# Reading a minibinder's interface with a SnoaL-like protein

The starting design is a 63-residue minibinder with three helices, resting against the strands of a SnoaL-like domain-containing protein from Actinomycetes. Helix 3 lies along a largely nonpolar stretch of this target, helix 2 sits beside it, and helix 1 makes a small contact. None of these binders has been made or tested, so all structures and binding outcomes are computed.

Target sequence: MTKQQVISRPRGLINHRSTGSSPNSGAHRLYKRWITELWAGRRVAGELVAPDFVGHWPTRDVRGPDGLQAEVDRMHLALKELAFVLEVGPVVDGDMIAARWIATGAGEGGPVRYTGNDLLRVADGKIVEYWSGATRS

Starting binder sequence: MKDYEKLKILLKLLSPKASDEEIKEIADNFESQMKKSKNGKEVRKRFIILLYVIYLIYKKQKQ

A model of the two together, with the target as the first chain:
């Protein structure tokens, strides 16, 4: 812990650096599981999001843990070897989390790559709201 | 500058290969959700700040 904290926690003058956040905070742990477990296809939506969760996708809202799990399942059916990696963040500010990710997979027309900027809201130790912002790259 | 325009600028900076139409679609979707949401103006402001932080880190990684 001590060595890892020293290496991974630069101090700066900019207010929005992670100087006020710990990589072990509850919000950081929720987002780590979001990207490394849920979006990897693990059936953990009910552990991460509230029963009244709403996810805002461009054409529709996705509701509740079952709706979210179904959306993740749909993506894994559409793209073989779908894999997500965190590119930037997560950055936590109060009850909000932002992060940038890269996703790769195999579509019908060959390899695909997406990038996205996630925004999530947390309440009572659960993700309660999500705004999708993915683009194909 | 209006928050909507700030959002579009940040999204373009983070996705320079995306077309202006794609950026507008993402921004419009976000704005539509903010109008329906309790505290939507506050969420928009906080998201813009968080995206700016993401962009600064992203830019540094690309140098």

Each design carries one binder mutation and is compared with the current lead, the best design so far. The starting design is the first lead.

1. Is Arg46→Lys a favourable change for binding? Prediction: it is neutral, and the lead is unchanged. On helix 3, Arg46 forms a salt bridge with the target's Asp95, hydrogen-bonds to the backbone of Asp93 and rests against Met96. Lysine keeps only the Met96 contact, which suggests that the polar links are dispensable in this design.

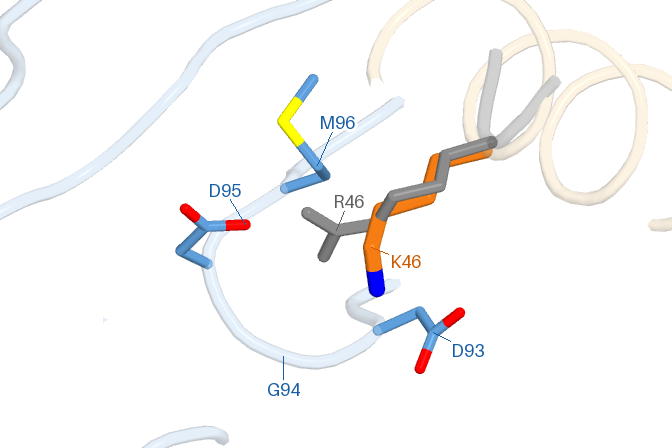
Arg46→Lys beside target Asp93, Asp95 and Met96, with the old side chain gray, the new one orange and target residues blue. Dashes in these pictures mark polar contacts in a single prediction; the discussion ignores those that don't recur across predictions.

2. Does the Leu50→Gly variant bind more tightly than the current lead? Prediction: no, binding is weaker. Leu50, on helix 3, covers the target's Val91 and Ala98, whereas glycine only grazes Ala98. Removing the side chain probably leaves a gap and makes the helix less stable, so leucine stays.

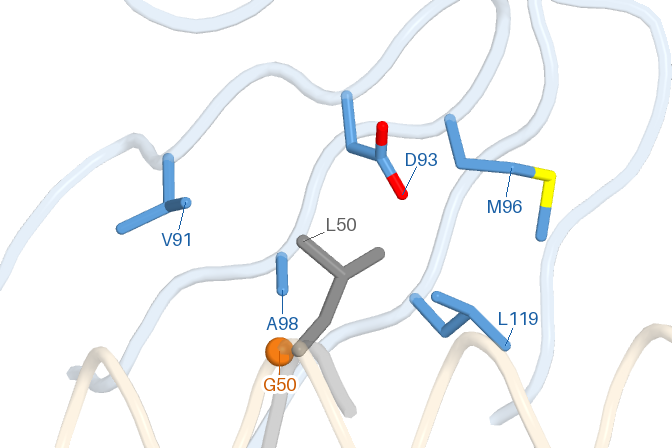
Leu50→Gly near target Val91, Met96 and Ala98.

3. How does binding shift, if at all, with Phe47→Arg? Prediction: it shifts downward. Both side chains reach from helix 3 to the target's Leu119, and arginine also meets Trp131. Contacts rearrange elsewhere, with binder Met34 leaving target Trp131 and binder Leu50 leaving target Val91. The likely cost is placing a charge among nonpolar groups.

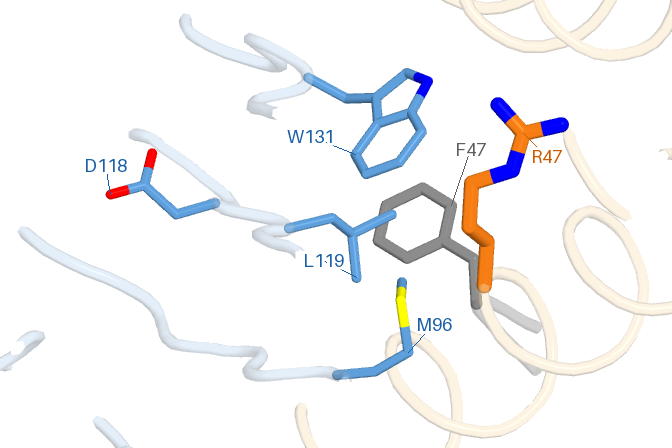
Phe47→Arg with target Met96, Leu119 and Trp131.

4. With Leu51→Glu, does binding drop, hold or climb? Prediction: it drops. This helix 3 position touches the target's Asn117 either way, but neighbouring Leu50 loses target Val91. Although asparagine is polar, the site may be too sheltered from water to suit a charged glutamate.

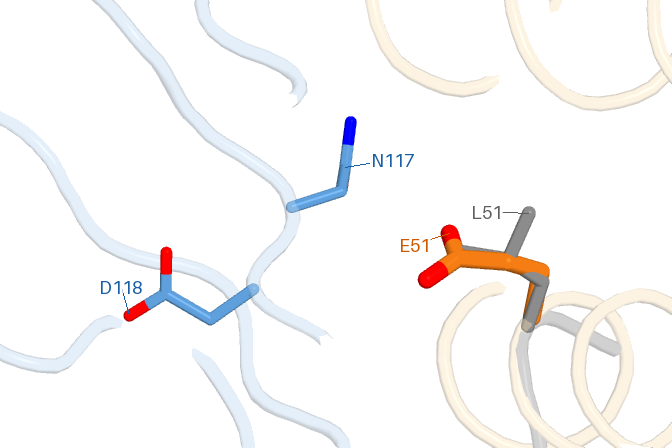
Leu51→Glu opposite target Asn117 and Asp118.

5. Does Lys62→Met bring stronger binding than the current lead's? Prediction: no, the two are about equal, and lysine stays. At the end of helix 3, Lys62 pairs with the target's Glu87, while methionine finds no lasting partner. Salt bridges exposed to water often contribute little, which may be the case here.

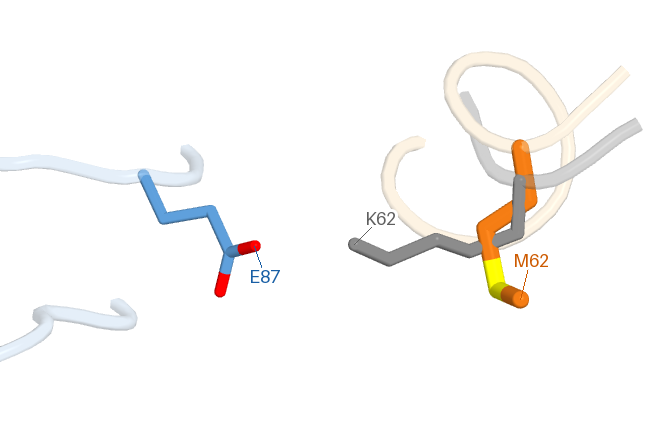
Lys62→Met and target Glu87.

6. What change in affinity follows from Arg46→Val? Prediction: affinity holds steady, so the lead stands. Valine gives up the links to the target's Asp93 and Asp95 but still touches Met96. Binder Leu50 also gains target Met96, while binder Val53 loses target Val91. A compact nonpolar side chain seems an adequate substitute in this design.

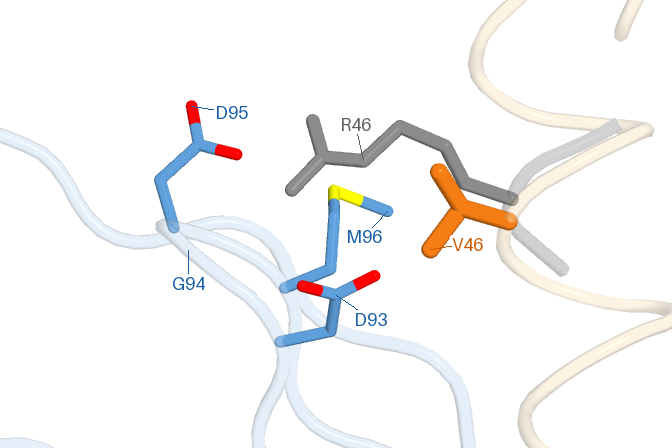
Arg46→Val beside target Asp93, Asp95 and Met96.

7. Is Glu22→Gln a favourable change for binding? Prediction: yes, it is favourable, and this design becomes the current lead. On helix 2, Glu22 has no stable contact with the target, but glutamine hydrogen-bonds to the backbone of target Arg136. Its amide can donate a hydrogen bond, as a charged glutamate cannot, which plausibly explains the gain.

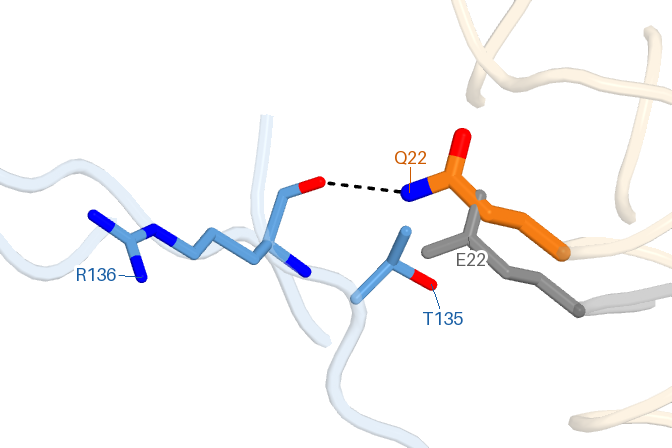
Glu22→Gln near target Thr135 and Arg136.

8. Does the Leu51→Phe variant bind more tightly than the current lead? Prediction: no, binding is much weaker. Phenylalanine keeps leucine's contact with the target's Asn117, but contacts change on all three helices. Despite some gains, binder Leu14, Met34 and Val43 lose their packing against target Arg100, Trp131 and Met96, respectively. The ring may be bulky enough to unseat the binder.

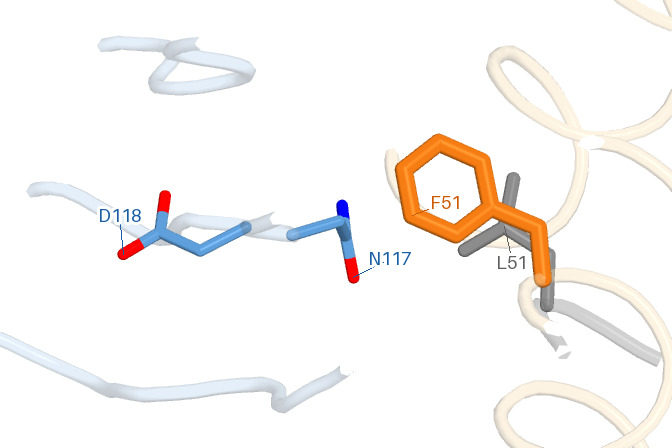
Leu51→Phe opposite target Asn117 and Asp118.

9. How does binding shift, if at all, with Arg46→Lys now that the lead carries Gln22? Prediction: it shifts downward. Lysine keeps the target's Asp95 and Met96 as partners but loses the backbone hydrogen bond to Asp93. The same mutation loses more in design 1 at no predicted cost, so these contacts do not explain the difference.

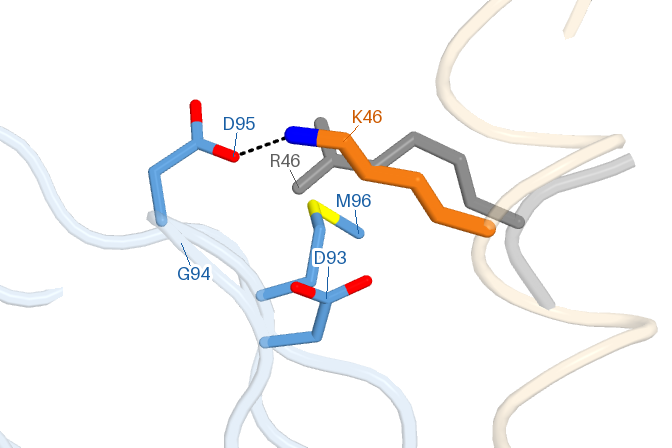
Arg46→Lys with target Asp93, Gly94, Asp95 and Met96.

10. With Ile54→Lys, does binding drop, hold or climb? Prediction: it drops sharply. From helix 3, Ile54 nestles among the target's Val88, Val91, Ala98, Ala99 and Arg100. The lysine variant cannot be placed reliably on the target, so its contacts are unknown. Burying a positive charge in this mostly nonpolar patch, close to an arginine, is probably very costly.

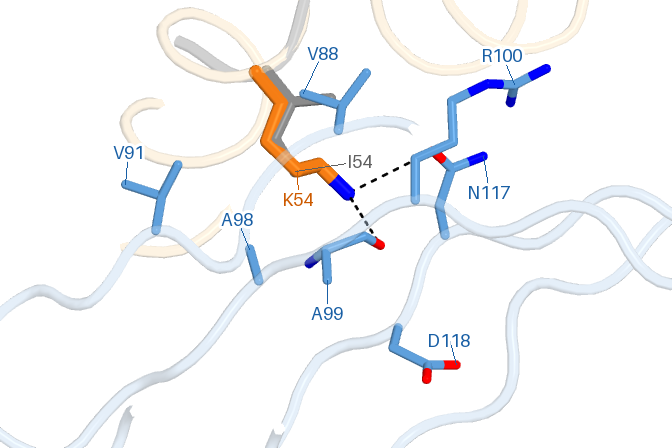
Ile54→Lys with target Val88, Val91, Ala98, Ala99 and Arg100.

11. Does Met34→Tyr bring stronger binding than the current lead's? Prediction: no, binding weakens. Met34, on helix 2, leans on the target's Trp131, while tyrosine makes no consistent contact with the target. Its hydroxyl-tipped ring may be too long or too polar to settle into the same space.

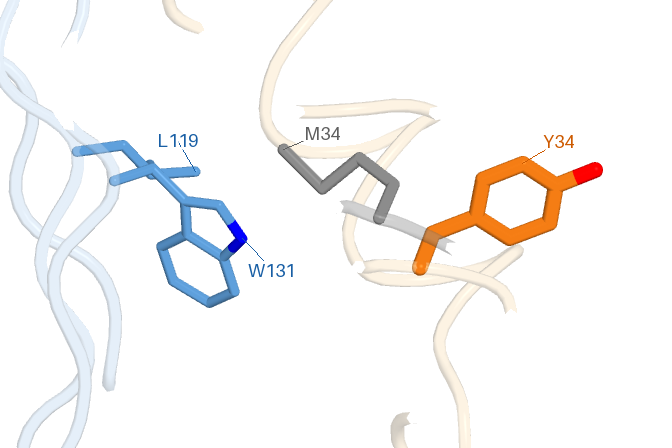
Met34→Tyr near target Leu119 and Trp131.

12. What change in affinity follows from Arg46→Trp? Prediction: affinity falls steeply. Tryptophan lies against the target's Asp93 and Met96 without arginine's polar links, and binder Val43 loses its contact with Met96. Valine sheds the same polar links harmlessly in design 6, so the ring's bulk is a likelier cause, although the two designs have different leads.

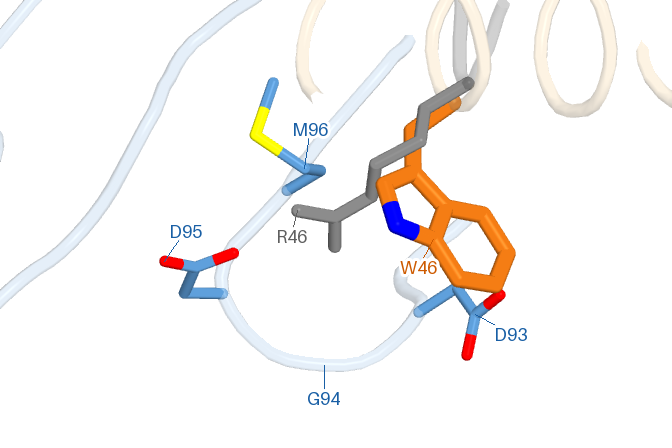
Arg46→Trp beside target Asp93, Asp95 and Met96.

13. Is Met34→Phe a favourable change for binding? Prediction: yes, it is favourable, and Phe34 joins Gln22 in the lead. Phenylalanine preserves methionine's contact with the target's Trp131, and neighbouring binder Gln33 gains hydrogen bonds to the backbone of target His56 and Ser132. A plain aromatic ring may seat helix 2 better. Tyrosine differs only by its hydroxyl, which points to that group as the problem in design 11.

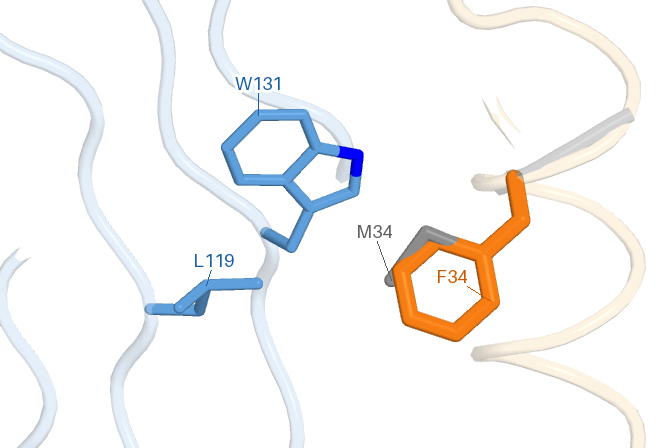
Met34→Phe near target Leu119 and Trp131, with the old binder laid onto the new pose.

14. Does the Gln33→Leu variant bind more tightly than the current lead? Prediction: no, binding is essentially unchanged, and glutamine stays. Leucine still touches the target's His56 and trades the backbone hydrogen bonds for packing against Trp57, Trp131 and Ser132. Elsewhere on helix 2, Lys36 gains a bond to target Trp57, while Phe30 loses target Trp131 and Ser132. Gains and losses appear to cancel.

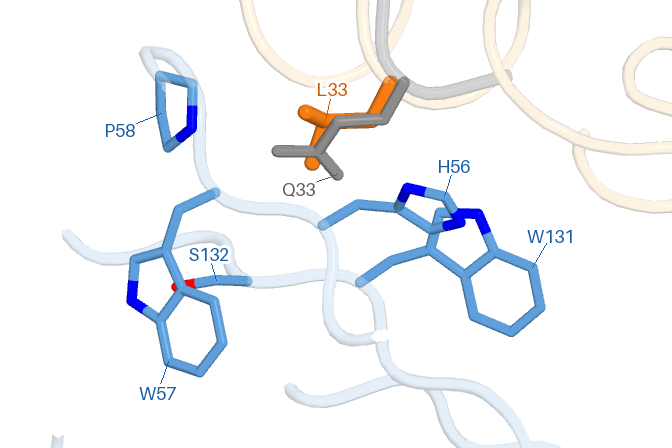
Gln33→Leu among target His56, Trp57, Trp131 and Ser132.

15. How does binding shift, if at all, with Lys36→Arg? Prediction: it shifts upward, and Arg36 is carried forward. On helix 2, Lys36 forms a salt bridge with the target's Asp61. Arginine keeps it, lies against Arg60 and hydrogen-bonds to the backbone of Trp57, Pro58 and Arg60. Binder Ser32 also gains a bond to the backbone of target Pro58, though binder Gln33 loses its bond to His56. Arginine's broad fan of donors seems well suited to this loop and its flanking strands.

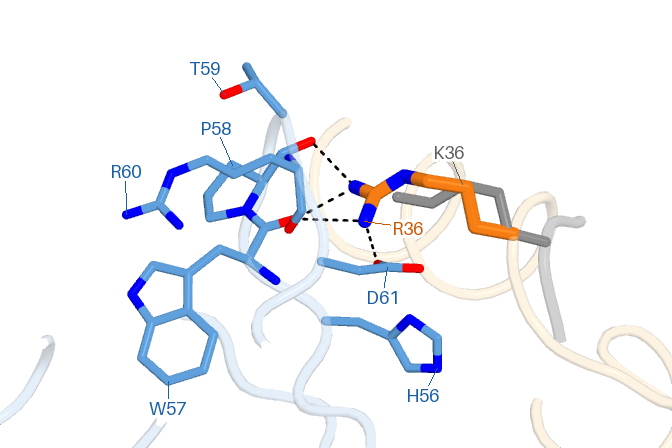
Lys36→Arg with target Trp57, Pro58, Arg60 and Asp61.

16. With Gln22→Asn, does binding drop, hold or climb? Prediction: it holds steady, and glutamine stays. In the current lead, Gln22 hydrogen-bonds to both the target's Thr135 and the backbone of Arg136. The shorter asparagine keeps only the Thr135 bond, suggesting that a neutral amide here matters more than reaching Arg136.

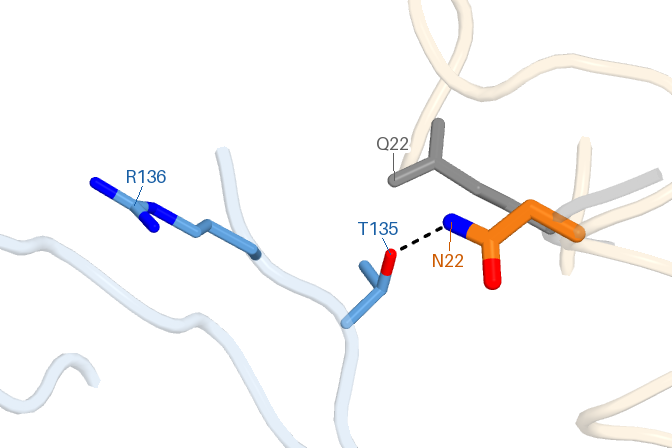
Gln22→Asn near target Thr135 and Arg136.

The best of the series is design 15, which combines Glu22→Gln, Met34→Phe and Lys36→Arg, all on helix 2. It is predicted to bind far better than the starting design, and its interface is modelled with confidence.

Final binder sequence: MKDYEKLKILLKLLSPKASDEQIKEIADNFESQFKRSKNGKEVRKRFIILLYVIYLIYKKQKQ

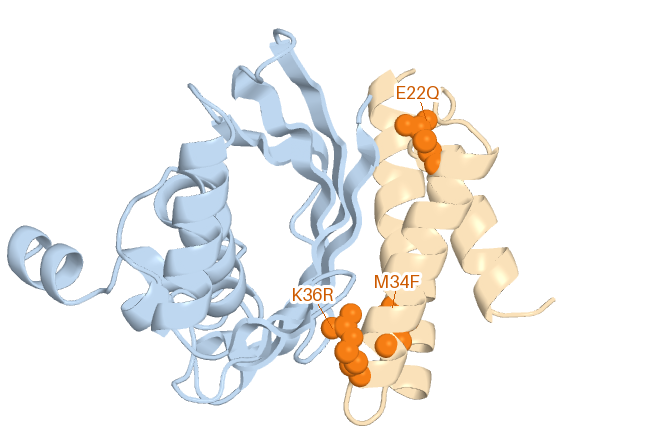
The whole final complex, with the target pale blue, the binder pale orange and the side chains that differ from the start as orange spheres.

For this target, the predictions favour a nonpolar face on helix 3. Binder Ile54 sits in the patch around target Val88, Val91 and Ala98, supported by Leu50 on target Ala98, Phe47 on target Leu119 and Leu51 on target Asn117. They argue against charged side chains at binder positions 47, 51 and 54, glycine at 50, and bulky rings at 46 or 51. Arginine is the safest choice at 46, where smaller replacements are at best neutral, while the salt bridge from position 62 appears optional.

On helix 2, the predictions favour phenylalanine at 34 against target Trp131, and disfavour tyrosine. Position 33 accepts either glutamine or leucine. The polar side chains they reward are hydrogen-bond donors: a neutral amide at 22 beside target Thr135 and Arg136, and arginine at 36, where it can engage both target Asp61 and the nearby backbone.